# A minibinder for a methyl-accepting chemotaxis protein

The target is a methyl-accepting chemotaxis protein from Peribacillus simplex.

Target sequence: MKNVDENRVLLNQFFLSITEFVKLVQGIGYQANLLSLNSAIKAPRAGEHDGFVSNEVRKLAEQTKKSIAEIDAIVQTSNEYMKDFVDSIPRVNEAVQAGEKELESTENIFNEMIGVIKGNMTDSAEKEMEIQGLVSNIQEIGNDTEKVSRHAGILNPE

Starting binder: SEFSFEELEEMLEKLKRFAEKNGFMPEYNKIVKLVFEVLKNNPDEDAMELVFKALQVLVDLVEDVDEFLEAAQ

Predicted structure:
Amino acid sequence: MKNVDENRVLLNQFFLSITEFVKLVQGIGYQANLLSLNSAIKAPRAGEHDGFVSNEVRKLAEQTKKSIAEIDAIVQTSNEYMKDFVDSIPRVNEAVQAGEKELESTENIFNEMIGVIKGNMTDSAEKEMEIQGLVSNIQEIGNDTEKVSRHAGILNPE
Amino acid sequence: SEFSFEELEEMLEKLKRFAEKNGFMPEYNKIVKLVFEVLKNNPDEDAMELVFKALQVLVDLVEDVDEFLEAAQ
Repeated sequence: MKNVDENRVLLNQFFLSITEFVKLVQGIGYQANLLSLNSAIKAPRAGEHDGFVSNEVRKLAEQTKKSIAEIDAIVQTSNEYMKDFVDSIPRVNEAVQAGEKELESTENIFNEMIGVIKGNMTDSAEKEMEIQGLVSNIQEIGNDTEKVSRHAGILNPE
Repeated sequence: SEFSFEELEEMLEKLKRFAEKNGFMPEYNKIVKLVFEVLKNNPDEDAMELVFKALQVLVDLVEDVDEFLEAAQ
């Protein structure tokens, strides 16, 4: 329950930050249009009455409205997703508990198998090779986890 | 999964260059911080897809504004 609330808050803060940036980008476009009019020695149009709002400013305003509408739709989808997720939590908790018990049982079986192999190590190199293979597989899982962590670190510049 | 960290890096790099040119680095840094906070919470594929879509909307707008600024020179 608290984890779902934290994720919802983070996602909403992220979407608000995107919306805030969209509005800043729109402001740059508007100011650039005003500065272009002031700094460019354009041939005056008939009285310069319409030079303030160009086709390009109108296109930019339309793209900004579209971007905001798209972000609003994304926020709506995020809210509906979180509601469906909260409503499914009891069922998901039951499935997770069942999966944890199955994983625990699988681990116990593997530990028993390793124990039997080690207990019979008065015998051939075949059993020693099997143990080393299991150790190698465990190490590979750890390396894969580290690769994922390094990629996430690259995306967090200070 | 349908998202890639390389795609995320490309989107953030485009936003960074725009923010540097226009003096919005604090706002860019806030977005980056929030992306990492979301990633730390092990988001599912649906949550990450929404994050990517929102970033893509912003990237598309930034590219349109850059095109507009070049045309207004």

Every structure and binding effect here is a model prediction, and none is an experimental finding.

## Helices 2 and 3 along the target's hydrophobic face

We begin with two swaps in the binder, L34->H + L61->V, and the candidate scores below the starting design. On helix 2, histidine still lies against target Q13 and F14, but brings polar atoms to an aromatic neighbor. On helix 3, the shorter valine keeps target V22 and V25 and no longer reaches Q63. Either change could weaken the hydrophobic packing.

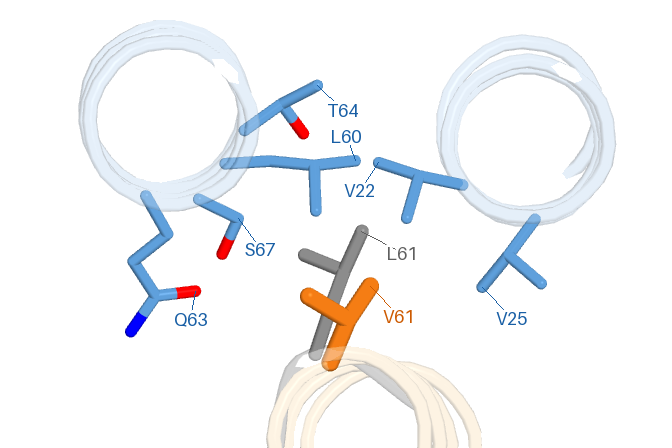
L61->V near target V22, V25 and Q63, with the old side chain in gray, the new one in orange and target residues in blue. The close-ups each come from a single predicted structure, whose polar contacts are dashed; the text counts only contacts that most of the models share.

Next comes L50->H + L55->G, both on helix 3, and predicted binding is reduced. Histidine keeps the leucine's contacts with target I74, T77 and S78, while glycine gives up target F14. Glycine also tends to destabilize helices, making it a plausible culprit, though the pair does not isolate it.

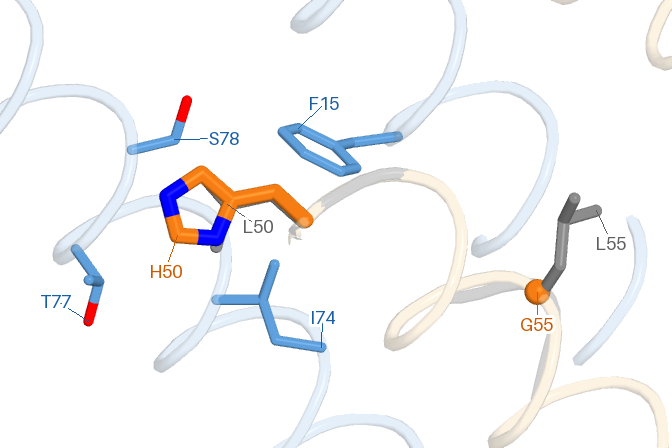
L50->H + L55->G near target F15, I74, T77 and S78, with the old binder laid onto the new pose.

E9->K + L34->F + A54->R + A72->L is disfavored by the calculation. Position 9, on helix 1, has no lasting target contact either way. F34 adds target S17, and L72, near the end of helix 3, gains a patch around target L35. Alanine 54 rested on target F15 and I18; arginine lies against F14 and F15 and hydrogen-bonds to S78. But the binder shifts, and its L50 leaves target I74 and T77. Perhaps arginine is too large for this spot.

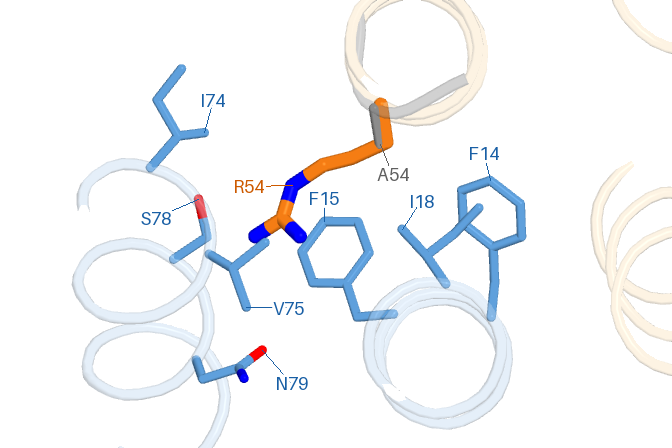
A54->R near target F14, F15, I18 and S78, with the old binder laid onto the new pose.

With V57->K + L58->A, in the middle of helix 3, we expect a weaker binder. Lysine loses target S67 but forms a salt bridge with E70. Alanine only grazes target V22, where leucine covered I18, F21 and V22, and the binder moves. The new charge pair apparently cannot pay for the lost packing.

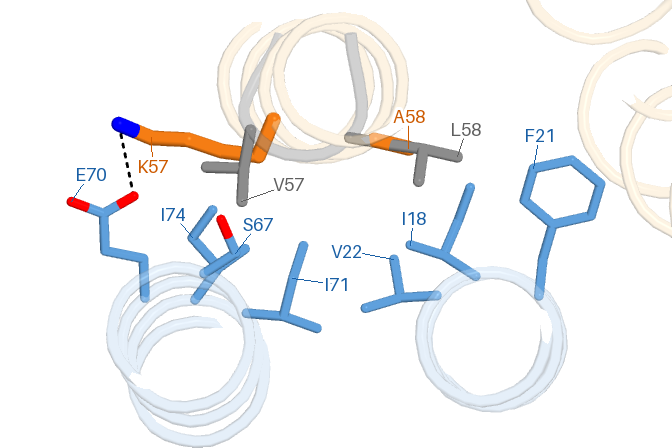
V57->K + L58->A with target I18, F21, V22, E70 and I71.

F24->L + V38->F, at opposite ends of helix 2, is predicted to be advantageous. Leucine meets the same target residues as the phenylalanine did, F21, L24 and I28, so a ring seems unnecessary there. F38 keeps target L11 and loses L10. The contacts offer no clear explanation for the gain. Both swaps go forward in the new running best.

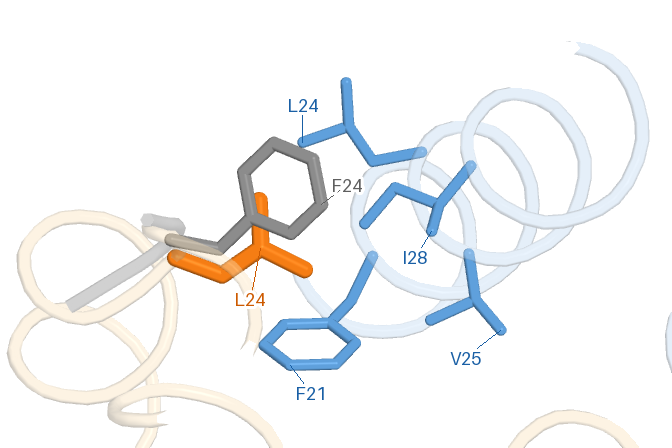
F24->L against target F21, L24, V25 and I28.

## The loop and the patch around target I28

D44->P + F68->L leaves predicted binding essentially unchanged. In the loop before helix 3, proline gives up the aspartate's hydrogen bond to target Y81. Late in helix 3, leucine keeps target G29 and L60 and drops E56. Neither lost contact looks essential, but the running best stays as it is.

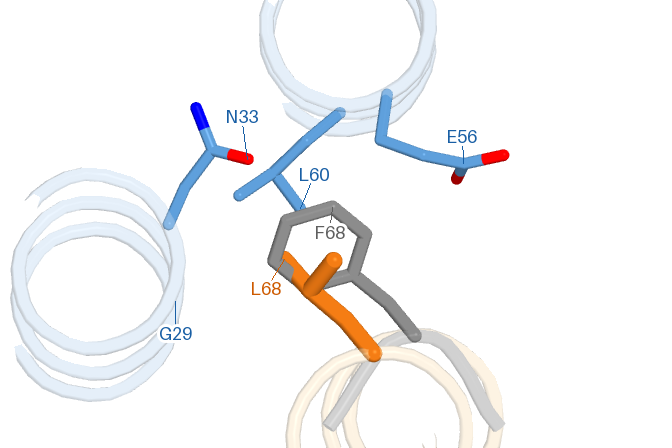
F68->L near target G29, N33, E56 and L60.

N22->K + L58->F is predicted to be severely damaging. On helix 1, lysine touches target I28 as asparagine did. F58 adds target I18 and V25 to the leucine's F21 and V22, yet binder L24 loses target L24 and I28. The ring may crowd the interface and lift a neighbor away, although the lysine could contribute too.

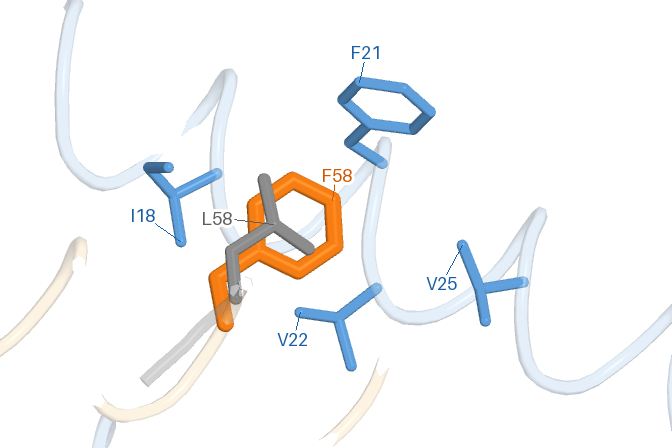
L58->F among target I18, F21, V22 and V25.

L24->G + A54->L scores far below the running best. Glycine withdraws the side chain that covered target F21, L24 and I28. L54 extends beyond target F14 and F15 to I18, I71 and I74, but the binder shifts and its L50 again leaves target I74 and T77. Arginine at 54 came with the same displacement, which suggests that larger residues act as a wedge here.

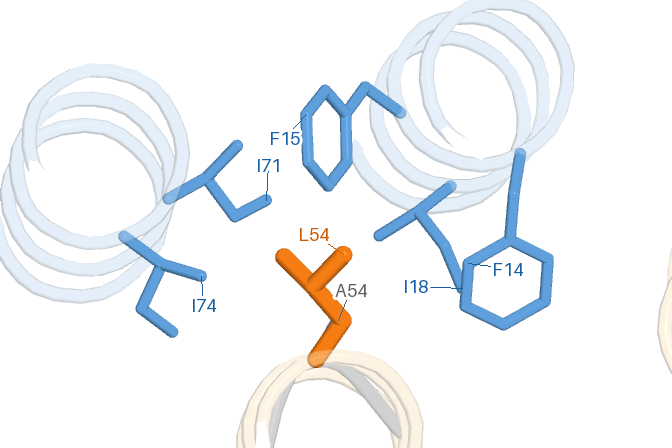
A54->L among target F14, F15, I18, I71 and I74, with the old binder laid onto the new pose.

The calculation strongly disfavors I31->A + V57->A + F68->Y + L69->F. In the middle of helix 2, I31 lay on target S17, I18 and F21, and alanine keeps only a faint touch. A57 likewise recedes from target S67, E70 and I71. Y68 gains a hydrogen bond to target N33, and F69 trades target I28 for A32. A hollow at 31 is a plausible cost, but these swaps cannot be separated.

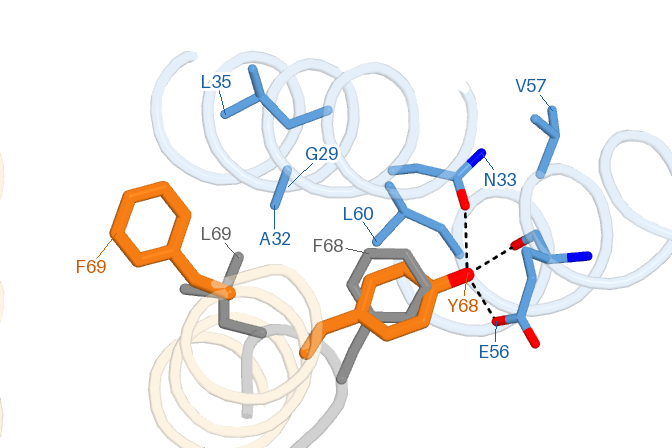
F68->Y + L69->F near target G29, A32, N33 and L60.

## Helix 2 and the opposite side of the interface

E27->Y + I31->Y, both on helix 2, is predicted to be tolerated, and the running best is retained. Y27 keeps target F21 and L24 and adds E20. Y31 keeps target I18 and F21, exchanging S17 for F14. Position 31 seems able to accept a ring that preserves its hydrophobic packing.

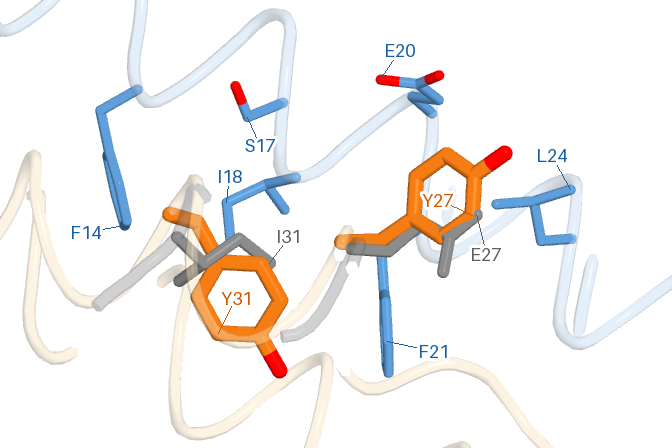
I31->Y + E27->Y with target F14, I18, E20, F21 and L24.

For L34->F + F38->L + V57->A + F68->L, predicted binding is improved. F34 stays on target Q13 and F14, while L38 moves from target L11 to N7 and L10. A57 now rests on target I71, L68 keeps G29 and L60, and the unchanged binder L50 gains target F15 and Y81. Redistributing bulk may let the helices settle better. F34 and A57 each appeared in a disfavored candidate, so context matters and the credit belongs to the combination. It becomes the running best.

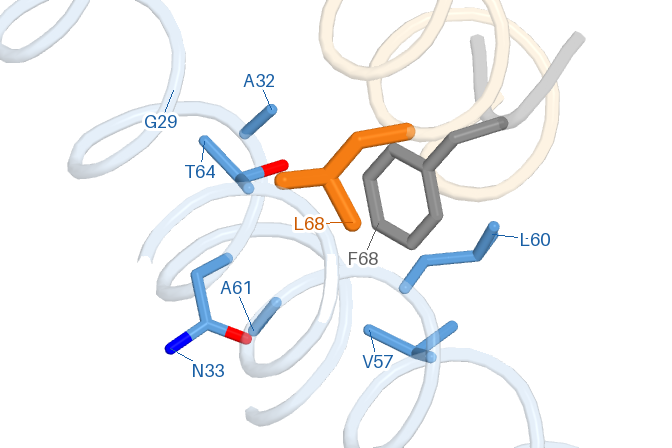
F68->L near target G29, A32, N33, V57 and L60.

F34->V + A71->P is expected to be a weaker binder. Valine keeps target Q13 and F14 and adds L10, but offers less surface than the ring. Near the end of helix 3, proline loses the alanine's light touch on target S36, V57 and L60, and binder A72 leaves target A32. Proline cannot donate a backbone hydrogen bond, so it may distort that turn.

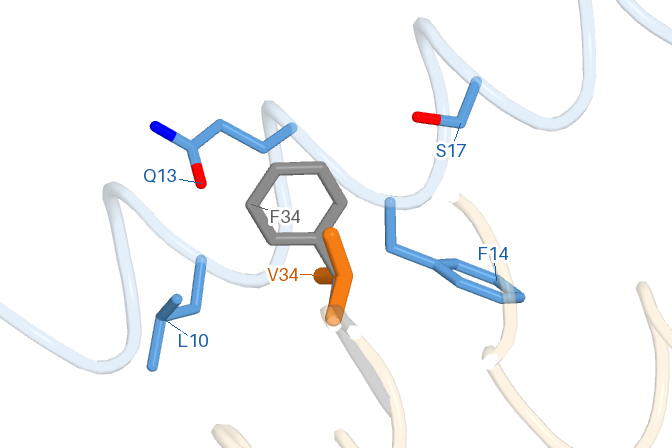
F34->V beside target L10, Q13, F14 and S17.

## Around target E20 and E70

The candidate A19->V + E27->Q scores about level with the running best and is not kept. On helix 1, valine makes firmer contact with target F21 than alanine did. Glutamine removes a negative charge close to target E20, but also loses F21. Either the effects offset each other or that repulsion costs little.

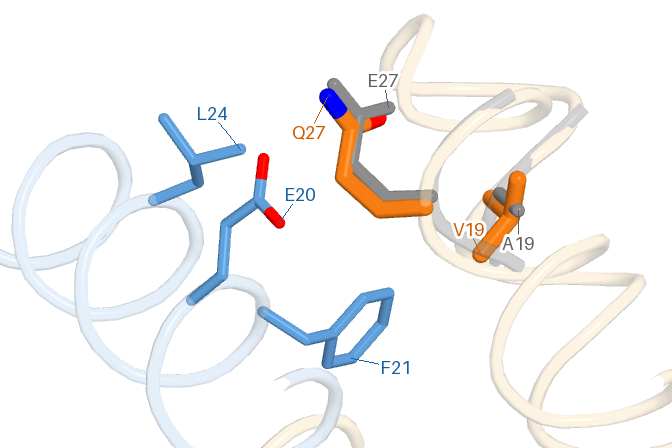
E27->Q + A19->V near target E20, F21 and L24.

K53->R + D60->E, on helix 3, is also predicted to be tolerated. Arginine settles onto target I74, which lysine only brushed, and glutamate leaves a negative charge beside target E70, just as aspartate did. Both swaps conserve the chemistry, and neither is carried forward.

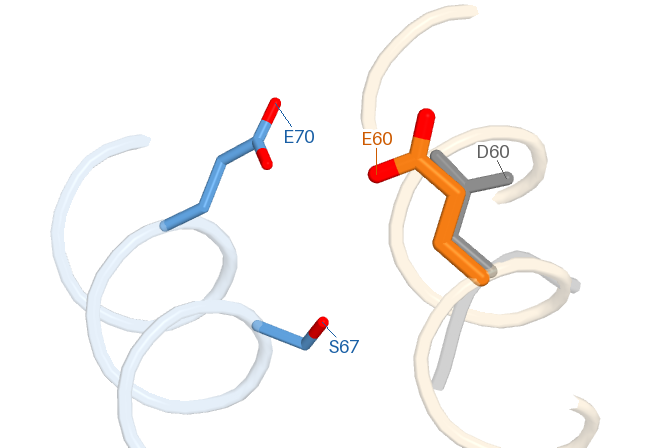
D60->E near target S67 and E70.

With A19->L + E27->N + L38->R + D60->E, predicted binding is sharply reduced. The model cannot place this candidate reliably, so we have no new contacts to read. E60 was just tolerated, leaving the other swaps as likelier causes. Arginine puts a charge where leucine met target N7 and L10, leucine 19 adds bulk beside target F21, and asparagine at 27 is poorly suited to a helix.

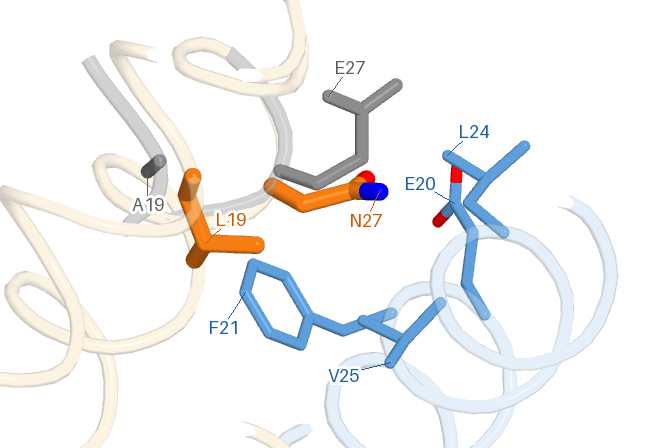
E27->N + A19->L near target E20, F21, L24 and V25, with the variant laid onto the earlier design's pose.

E27->K + I31->A + A54->L + A57->V is predicted to be damaging. K27 turns the repulsion from target E20 into a salt bridge, and V57 spreads from target I71 to S67, E70 and I74. But A31 again gives up close packing around target I18. L54 again reaches target I71 and I74, while binder L50 loses target T77. These recurring changes suggest misplaced bulk that a salt bridge cannot make up for.

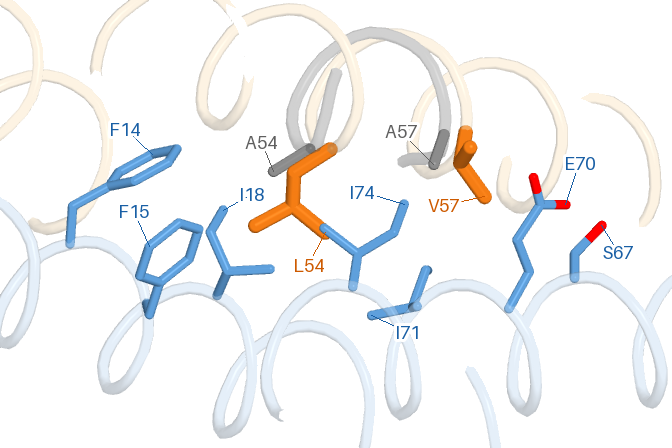
A54->L + A57->V with target F14, F15, I18, E70, I71 and I74.

## The end of helix 3 near target S36

E67->K + A71->I is favored by the calculation and becomes the running best. Lysine lies against target L60, as glutamate did. Isoleucine rests on target S36 and V57, which alanine hardly reached, and binder L68 picks up target V57 too. Filling that space with a nonpolar side chain is a reasonable explanation, although the charge reversal may also help.

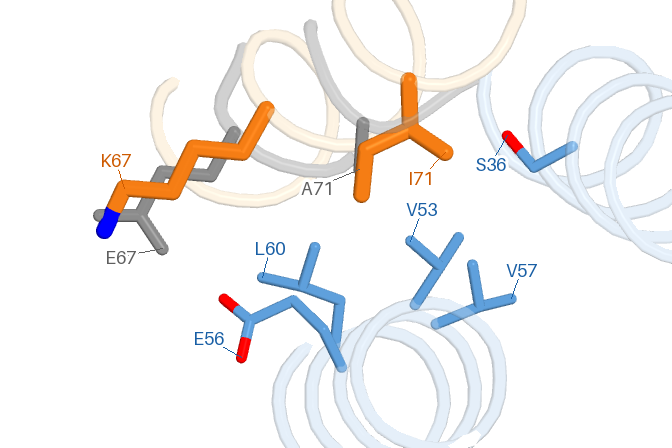
A71->I + E67->K near target S36, E56, V57 and L60.

F18->Y + E27->D + E37->P + A72->E scores below the running best. Y18, on helix 1, keeps target V25, and D27 keeps target F21 and L24 while bringing its charge near E20. E72 adds target A32 and more hydrogen bonding to S36. P37 still touches target L10, but the nearby binder N41 loses its hydrogen bonds to target E6 and N7. Proline may be disturbing the end of helix 2.

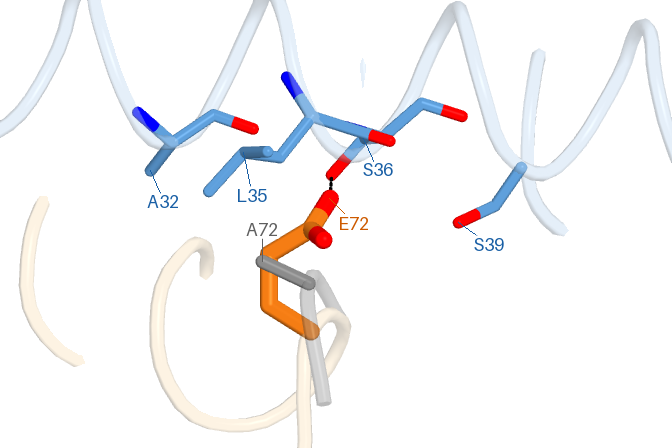
A72->E near target A32, L35, S36 and S39.

## What this target wants from a binder

The best design overall carries F24->L + L34->F + V38->L + V57->A + E67->K + F68->L + A71->I. It scores far above the start, with a confidently predicted interface.

Final binder: SEFSFEELEEMLEKLKRFAEKNGLMPEYNKIVKFVFELLKNNPDEDAMELVFKALQALVDLVEDVDKLLEIAQ

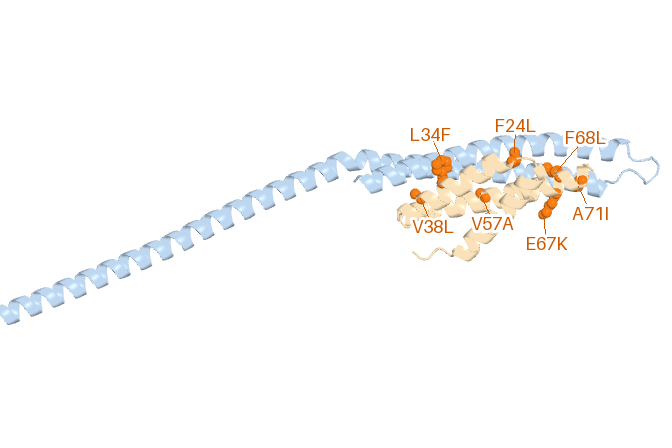
The whole final complex, with the target in pale blue, the binder in pale orange and side chains that differ from the start as orange spheres.

The predictions favor a long, largely hydrophobic surface built from binder helices 2 and 3. Every candidate combines swaps, so preferences at single positions remain inferences.

On helix 2, they favor leucine at 24 against target F21, L24 and I28, and a substantial side chain at 31, isoleucine or tyrosine, over target I18 and F21. The best combination has phenylalanine at 34 beside target F14 and leucine at 38 on target L10.

On helix 3, they favor keeping leucines at 50, 55, 58 and 61, along the target face that includes F14, F15, F21, V22 and V25. Position 54 appears to need a small residue, and alanine suits 57 in the final context. Leucine at 68 and isoleucine at 71 cover the patch around target V57, with lysine at 67 beside target L60.

The calculations argue against enlarging 54, shrinking 31, changing the size of 58, putting a charge at 38, or placing glycine or proline in the contact helices. Candidates with new salt bridges to target E20 or E70 bring no predicted gain when packing is lost elsewhere, so a close, uncrowded hydrophobic fit appears to come first.